# Nanobody substitutions against a potassium channel RCK domain

The target is the RCK N-terminal domain of human potassium channel subfamily T member 1.

Target sequence: EKHVVLCVSSLKIDLLMDFLNEFYAHPRLQDYYVVILCPTEMDVQVRRVLQIPLWSQRVIYLQGSALKDQDLMRAKMDNGEACFILSSRNEVDRTAADHQTILRAWAVKDFAPNCPLYVQILKPENKFHVKFADHVV

Starting nanobody, numbered sequentially along the chain: EVQLVESGGGLVQPGGSLTLSCAASGSGFTINIAAWYRQAPGKKRELVAGIGRRGGTYYMDSVKGRFTISRDNAKNSVYLQMNSLRAEDTAVYYCAAAITGTTDDDPYWGQGTLVTVSS

Predicted structure:
């Protein structure tokens, strides 16, 4: 089945809702699965949202890290239609967040070089470190 | 507890070479993806080179052709060969790596090794 992978270091309900509403607003994407790869356990609010029928049939939460090959294999990253690496815009240490994003982006590119890679960088000066990505936001 | 141990920094003349190494301490811990960063005085830390578990490499433009990142999985180590060194390469170099065998999913950082390129 067609899927995309959403990689985050922690998943907040506002980030999740913003992504899902934007992603599934496109009619051609309605049949796509979203695989969330996040190293932390799903919090209560996220769990309740993902149980809603609107999302439950298409959104899969995998507890794991984009820095670990075993977890990229579980997410089937090498067969994904795209990979998104996102950060919360409310990060206290934005430079540290960008360095973690950069390493995850490189890990994904190393594992699945043909998967389109969309990377969010919080500080504009760090964007040149991920020029290998297909899209940098 | 696992630690990344860097070595190989020092003082070198322009045009010279140095090899930096980074090793993960302890048994049962494996370096997965690794990178070298550097930070010059008054500058922000920047990614210099990276290497994946499968050997894929990345280099920032200013070091491409001069620096080579490599790994030795048997020694659980990552290396940065720096050739044709320039004054602007002067910085503290840090190893960062994802480590398999720990409960921590964040990358580990070494303490840094100073490289000075000066006449």
């Amino acid at each position: 089945e067609k899927h995309v992978v959403l990689c985050v270091s922690s998943l907040k309900i506002d980030l999740l809702m913003d992504f899902l509403n934007e992603f599934y607003a496109h009619p051609r994407l309605q049949d796509y699965y979203v695989v969330i790869l996040c190293p932390t356990e799903m919090d209560v609010q996220v769990r309740r949202v993902l149980q809603i029928p609107l999302w439950s049939q298409r959104v899969i939460y995998l507890q794991g890290s984009a820095l670990k090959d075993q977890d990229l294999m579980r997410a089937k990253m090498d067969n994904g239609e795209a990979c998104f690496i996102l950060s919360s815009r409310n990060e206290v240490d934005r430079t540290a967040a960008d360095h973690q994003t950069i390493l995850r982006a490189w890990a994904v590119k190393d594992f699945a070089p043909n998967c389109p890679l969309y990377v969010q960088i919080l500080k504009p000066e760090n964007k040149f470190h991920v020029k290998f990505a297909d899209h940098v936001v | 507890e696992v630690q990344l141990v860097e070595s190989g920094g020092g003082l070198v003349q322009p045009g010279g070479s140095l090899t930096l190494s980074c090793a993960a301490s302890g048994s049962g811990f494996t370096i997965n993806i690794a990178a070298w960063y550097r930070q010059a005085p008054g500058k922000k830390r920047e990614l210099v080179a990276g290497i994946g578990r499968r050997g894929g490499t990345y280099y920032m433009d200013s070091v491409k052709g001069r620096f080579t990142i490599s790994r030795d999985n048997a020694k659980n180590s990552v290396y940065l060969q720096m050739n044709s060194l320039r004054a602007e390469d002067t910085a503290v170099y840090y190893c960062a790596a994802a480590i398999t065998g720990t409960t921590d999913d964040d990358p580990y950082w070494g303490q840094g090794t100073l490289v000075t390129v000066s006449s």

Every structure and binding effect described here is predicted by computation, not measured.

## Mutant 1

Q: Binder Thr102 and Asp104, in CDR3, only graze target Lys68. With Thr102Asp/Asp104Ser, is binding tightened or loosened?

A: Tightened, by the look of the prediction, and this becomes the current lead. Both new residues form backbone hydrogen bonds to target Lys68, and Asp102 takes over a salt bridge to it from binder Asp105. A closer hold on this lysine may explain the gain.

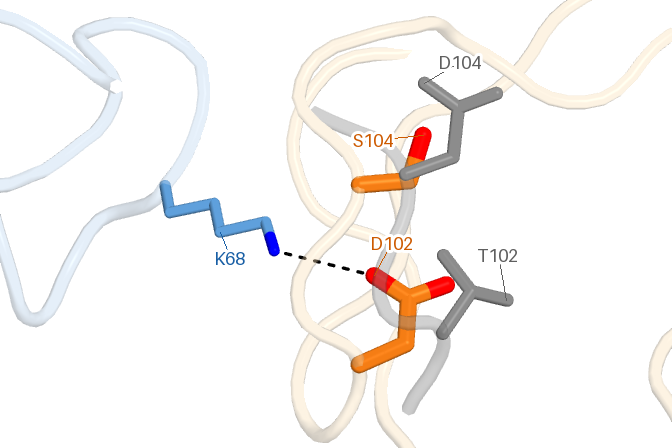
Thr102Asp/Asp104Ser beside target Lys68, with old side chains gray, new ones orange and target residues blue. Each close-up shows one of several predicted models, with close polar atoms joined by dashes; the text counts only contacts that most of the models share.

## Mutant 2

Q: Binder Asn32, in CDR1, hydrogen-bonds to the backbone of target Asp69. Binder Asp102 pairs with target Lys68, which binder Thr103 brushes. Does Asn32His/Asp102Arg/Thr103Asp make a better or a worse binder?

A: A far worse binder, as predicted. His32 adds contacts along target Leu67 to Asp69, but Arg102 loses the salt bridge and Asp103 finds no steady partner. A positive charge beside target Lys68 may contribute.

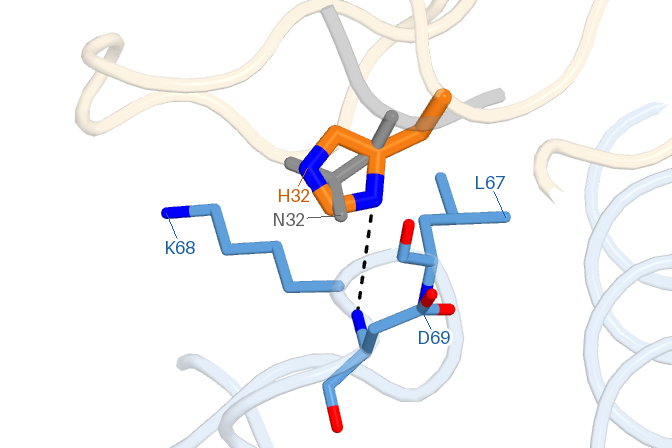
Asn32His beside target Leu67, Lys68 and Asp69.

## Mutant 3

Q: Binder Thr100, in CDR3, has no steady contact, while Asp102 pairs with target Lys68. After Thr100Ser/Asp102Thr, does the nanobody bind more or less avidly?

A: Apparently neither; predicted binding looks unchanged, and the current lead stays. Thr102 keeps the backbone hydrogen bond and binder Asp105 resumes pairing with target Lys68, which may make a charge at 102 dispensable.

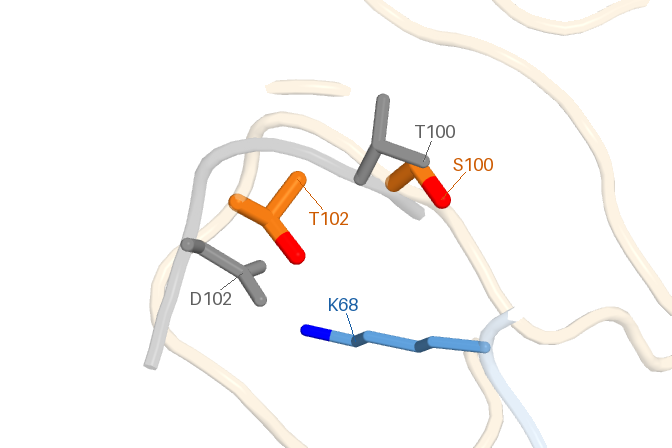
Thr100Ser/Asp102Thr near target Lys68.

## Mutant 4

Q: Binder Tyr58, in CDR2, rests on target Trp106. Binder Asp105, in CDR3, contacts target Pro39, Ser65 and Arg104. With Tyr58Glu/Asp105Glu, is binding tightened or loosened?

A: Greatly loosened, in the model. Glu58 lies against target Trp106 and Phe132, probably a poor setting for a carboxylate. The longer Glu105 trades target Ser65 and Arg104 for a salt bridge with Lys68, and nears the like charge of Asp71.

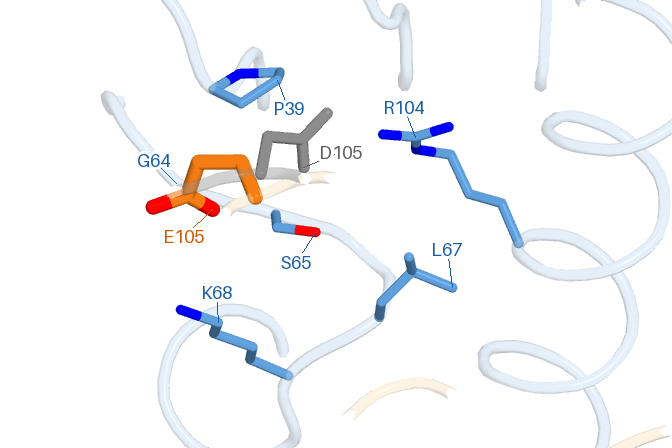
Asp105Glu among target Pro39, Ser65, Lys68 and Arg104.

## Mutant 5

Q: In CDR1, binder Thr30 has no steady contact, while Ile33 nestles against target Leu67, Trp106 and Ala107. Binder Asp102 pairs with target Lys68, and binder Thr103 grazes it. Does Thr30Ile/Ile33Tyr/Asp102Ser/Thr103Leu make a better or a worse binder?

A: A much worse binder, by prediction. Tyr33 meets target Leu103 and hydrogen-bonds to Trp106, but leaves Leu67 and Ala107. Ser102 nearly lets go of the lysine, and the other two substitutions make no steady contact. The ring may be too bulky, though its effect is not isolated.

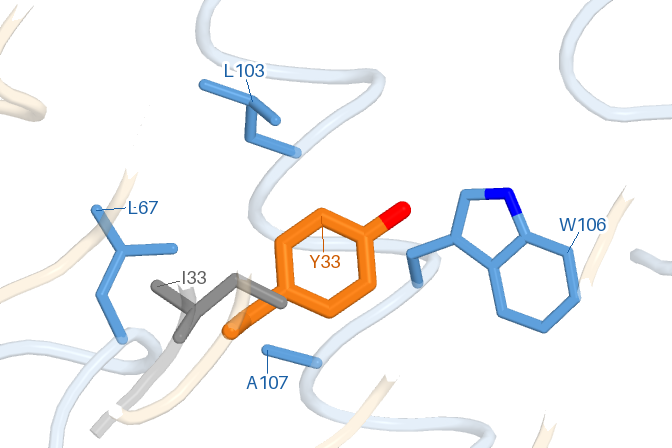
Ile33Tyr among target Leu67, Leu103, Trp106 and Ala107.

## Mutant 6

Q: In the binder's CDR2, Gly50 skims target Trp106, Tyr58 rests on it, and Arg54 contacts target Asp110 and Phe111. In CDR3, Pro107 brushes target Leu103. After Gly50Asp/Arg54Asn/Tyr58Glu/Pro107Phe, does the nanobody bind more or less avidly?

A: Far less avidly, the prediction suggests. The model finds no reliable placement for the binder, so contacts cannot explain the loss. Two new acids near an aromatic surface are one possible cause.

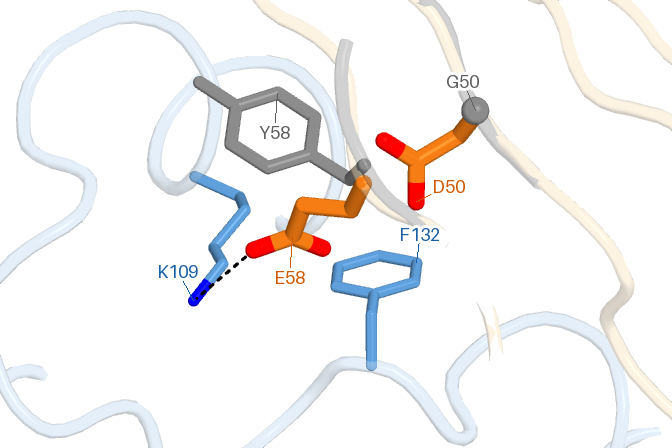
Gly50Asp/Tyr58Glu with target Lys109 and Phe132, the old binder laid onto the new pose.

## Mutant 7

Q: Binder Ile33 touches target Leu67, Trp106 and Ala107, and binder Tyr58 shares that tryptophan. With Ile33Val/Tyr58Phe, is binding tightened or loosened?

A: Loosened, as modelled. Phe58 adds target Phe132, but the shorter Val33 loses target Leu67, and binder Leu47 leaves target Ile102 and Trp106. Reduced hydrophobic packing may be the cost.

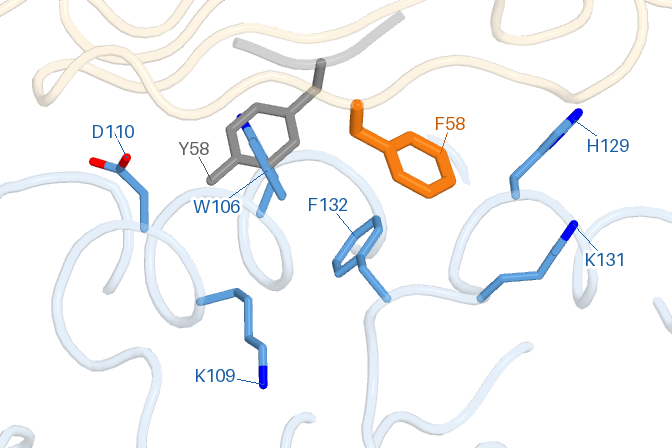
Tyr58Phe near target Trp106, Lys109 and Phe132.

## Mutant 8

Q: Binder Asn32 bonds to the backbone of target Asp69, binder Ile33 and Tyr58 both touch target Trp106, and binder Thr100 has no steady partner. Does Asn32Glu/Ile33Val/Tyr58Phe/Thr100Ser make a better or a worse binder?

A: A better binder, by prediction, and it becomes the current lead. Glu32 keeps the hydrogen bond and lies along target Lys68. Val33 meets target Leu67, Leu103 and Ala107, while Phe58 spans target Trp106 and Phe132. Only Asn32Glu/Thr100Ser separates this from mutant 7, so that pair makes the difference. Ser100 has no steady contact, so an acid beside the lysine is a plausible but unproven cause.

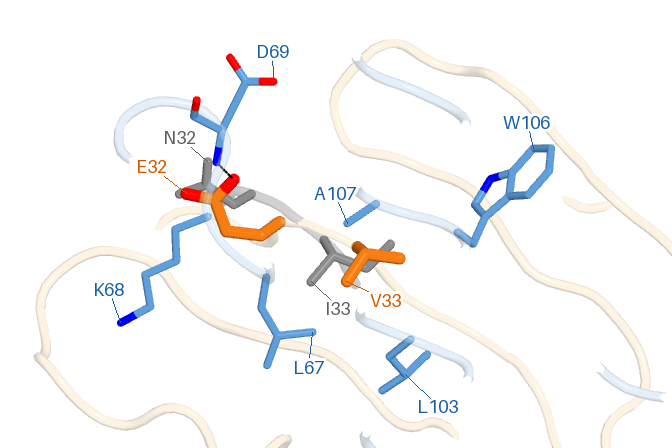
Asn32Glu/Ile33Val beside target Leu67, Lys68, Asp69, Leu103, Trp106 and Ala107.

## Mutant 9

Q: Binder Ile31, in CDR1, has no steady contact. Binder Arg53, in CDR2, leans on target Asp69 and makes a backbone hydrogen bond to Asp110. After Ile31Leu/Arg53Leu, does the nanobody bind more or less avidly?

A: Apparently neither; computed binding is comparable, and the current lead stays. Leu31 remains unengaged and Leu53 keeps both contacts, suggesting that they need no positive charge.

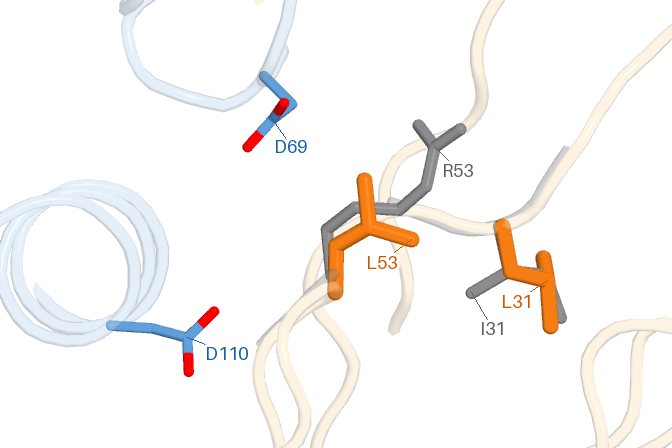
Ile31Leu/Arg53Leu with target Asp69 and Asp110.

## Mutant 10

Q: Binder Arg53 contacts target Asp69 and Asp110, binder Thr57 grazes target Trp106, and binder Asp102 pairs with target Lys68. With Arg53Leu/Thr57Ala/Asp102Thr, is binding tightened or loosened?

A: Slightly tightened, in the model, and this becomes the current lead. Leu53 and Thr102 keep their backbone hydrogen bonds, while Ala57 has no steady contact. The gain may be indirect: binder Leu47 regains target Ile102 and Trp106, and binder Gly55 adds a backbone hydrogen bond to target Asp110, though other contacts are lost.

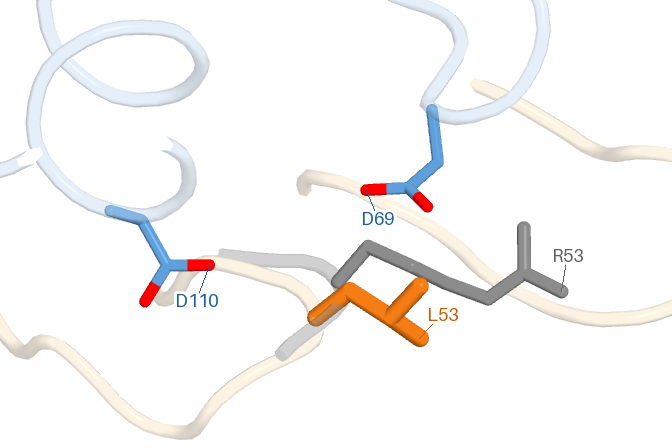
Arg53Leu beside target Asp69 and Asp110.

## Mutant 11

Q: Binder Glu32 contacts target Lys68 and Asp69. In CDR3, Ile99 brushes that lysine and Pro107 rests on target Leu67. Does Glu32Asn/Ile99Gln/Pro107Trp make a better or a worse binder?

A: A far worse binder, as computed. The pose shifts, with binder Trp107 against target His99 and Leu103, and binder Asn32 and Gln99 only skimming target Leu67. The large indole may push the binder out of position.

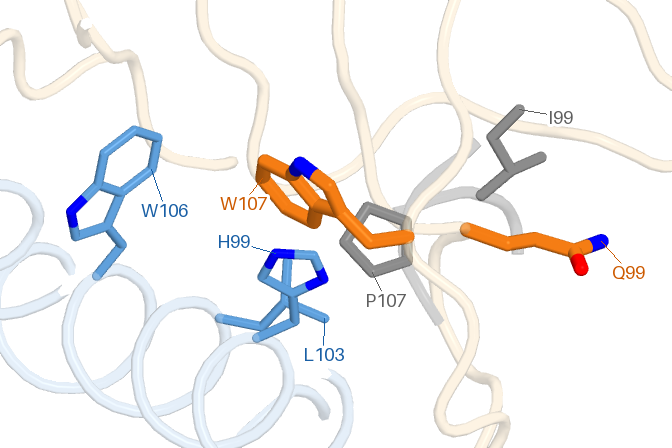
Ile99Gln/Pro107Trp with target His99, Leu103 and Trp106, the old binder laid onto the new pose.

## Mutant 12

Q: Binder Glu32 contacts target Lys68 and Asp69; binder Phe58 meets target Trp106, Lys109 and Phe132; and Ala98, in CDR3, touches target Leu67. After Glu32Asn/Phe58Tyr/Ala98Gly, does the nanobody bind more or less avidly?

A: Less avidly, it seems from the prediction. Asn32 keeps its contacts but lacks the charge, Tyr58 loses target Lys109, and Gly98 scarcely reaches target Leu67. These small losses may add up.

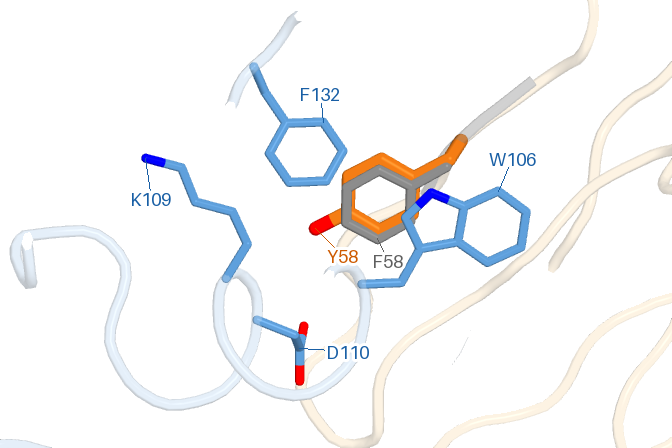
Phe58Tyr among target Trp106, Lys109, Asp110 and Phe132.

## Mutant 13

Q: Binder Ala98 touches target Leu67. Binder Asp105 sits against target Pro39 and Ser65, pairing with Lys68 near Asp71. With Ala98Leu/Asp105Lys, is binding tightened or loosened?

A: Sharply loosened, by prediction. Leu98 reaches target Leu67 and Lys68, while Lys105 holds target Pro39 but loses the salt bridge. Binder Arg54 and Gly55 also lose contacts with target Asp110. Charge reversal, crowding or both could be responsible.

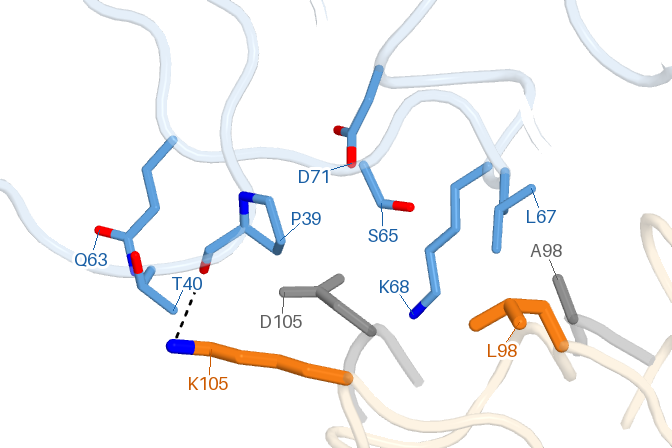
Ala98Leu/Asp105Lys near target Pro39, Ser65, Leu67, Lys68 and Asp71.

## Mutant 14

Q: In CDR1, binder Val33 touches target Leu67 and Ala107, and binder Ala35 grazes target Leu103 and Trp106. Binder Thr102 and Asp105 hold target Lys68, the aspartate also meeting target Pro39 and Ser65. Does Val33Pro/Ala35Leu/Thr102Gln/Asp105Ile make a better or a worse binder?

A: A worse binder, in the model. Pro33 and Leu35 settle against target Leu103 and Gln102 keeps its backbone bond, but Ile105 retains only target Pro39. The pose shifts, and the lost salt bridge may outweigh the added packing.

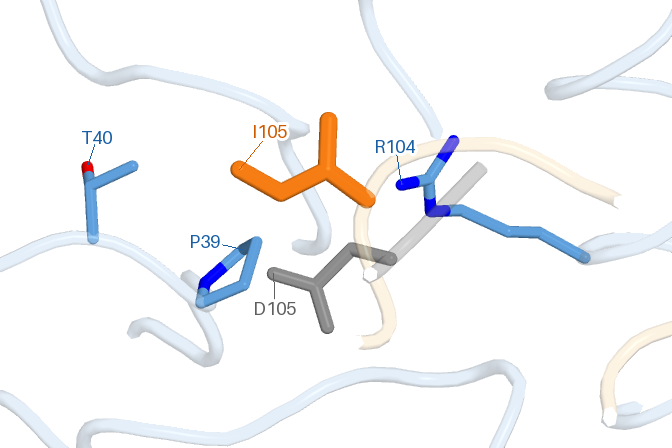
Asp105Ile with target Pro39, Thr40 and Arg104, the old binder laid onto the new pose.

## Mutant 15

Q: Binder Arg54 pairs with target Asp69 and contacts Asp110 and Phe111. Binder Phe58 meets target Trp106, Lys109 and Phe132. After Arg54Asn/Phe58Trp, does the nanobody bind more or less avidly?

A: Apparently neither; modelled binding looks unchanged, and the current lead stays. Asn54 hydrogen-bonds to both target aspartates, perhaps compensating for the salt bridge. Trp58 finds aromatic partners in target Trp106, Phe128 and His129.

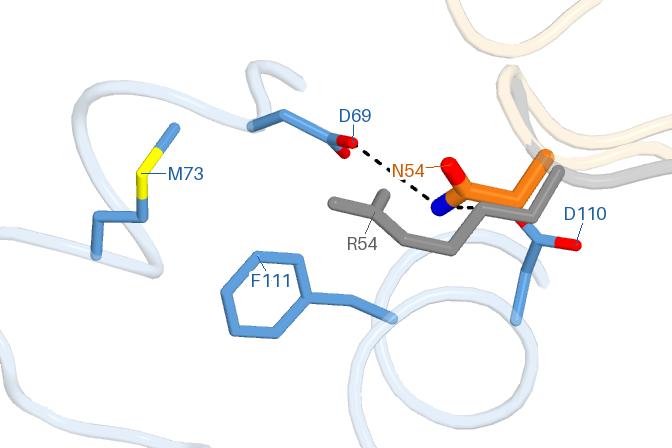
Arg54Asn among target Asp69, Met73, Asp110 and Phe111.

## Mutant 16

Q: Binder Phe29, in CDR1, has no steady contact. Binder Glu32 and Val33 together cover target Leu67 to Asp69 and Ala107, and binder Phe58 meets target Trp106, Lys109 and Phe132. With Phe29Tyr/Glu32Asn/Val33Tyr/Phe58Tyr, is binding tightened or loosened?

A: Probably loosened, though the prediction leaves doubt. Tyr29 stays unengaged, Asn32 keeps its contacts and Tyr33 gains some, but Tyr58 retains only target Trp106. Binder Leu53 and Arg54 lose their backbone bonds to target Asp110, possibly because the ring at 33 displaces CDR2.

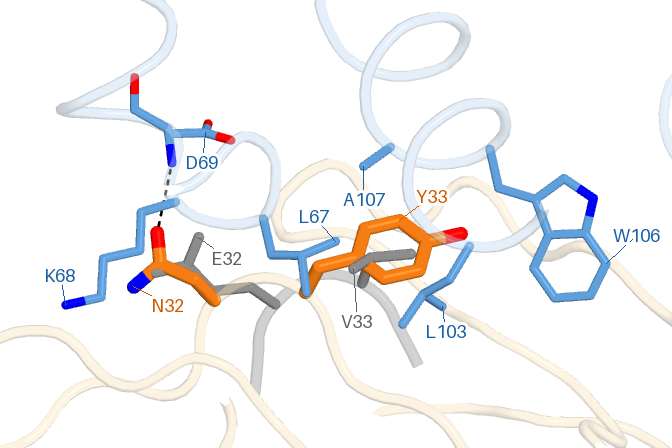
Glu32Asn/Val33Tyr beside target Leu67, Lys68, Asp69, Leu103, Trp106 and Ala107.

## What this target wants from a binder

Mutant 10 is the best design overall, with far better predicted binding than the start. It carries Asn32Glu/Ile33Val/Arg53Leu/Thr57Ala/Tyr58Phe/Thr100Ser/Asp104Ser.

Final sequence: EVQLVESGGGLVQPGGSLTLSCAASGSGFTIEVAAWYRQAPGKKRELVAGIGLRGGAFYMDSVKGRFTISRDNAKNSVYLQMNSLRAEDTAVYYCAAAISGTTSDDPYWGQGTLVTVSS

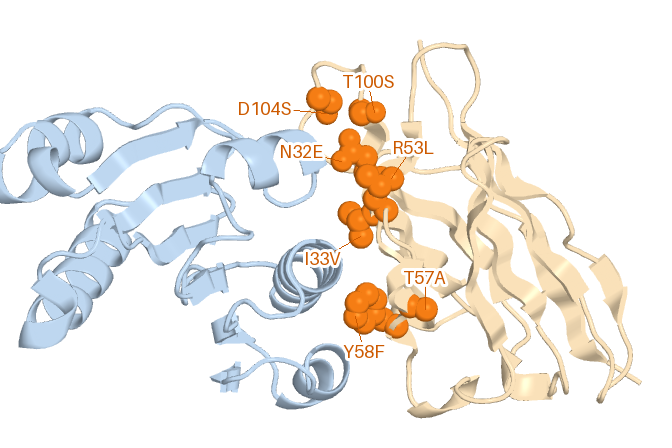
The final complex, with the target pale blue, the binder pale orange and side chains that differ from the start as orange spheres.

Every mutant combines substitutions, so preferences at single positions are inferences. Around target Lys68, the predictions favor binder Glu32 and Asp105, plus backbone hydrogen bonds from Ser104 and from Thr or Asp at 102. Against target Leu67, they favor the binder's compact, nonpolar Val33, Ala98 and Pro107.

On target Trp106, they favor an aromatic residue at binder position 58, such as Phe or Trp, supported by framework Leu47. Target Asp110 takes backbone hydrogen bonds from binder residues 53 to 56, and either Arg or Asn at 54 can engage target Asp69.

The predictions disfavor designs with an acid at binder position 58, Tyr at 33, a large ring at 107, or a replacement for Ala98 or Asp105. Extra local contact seems a poor trade when it disturbs the hold on target Lys68 or Asp110.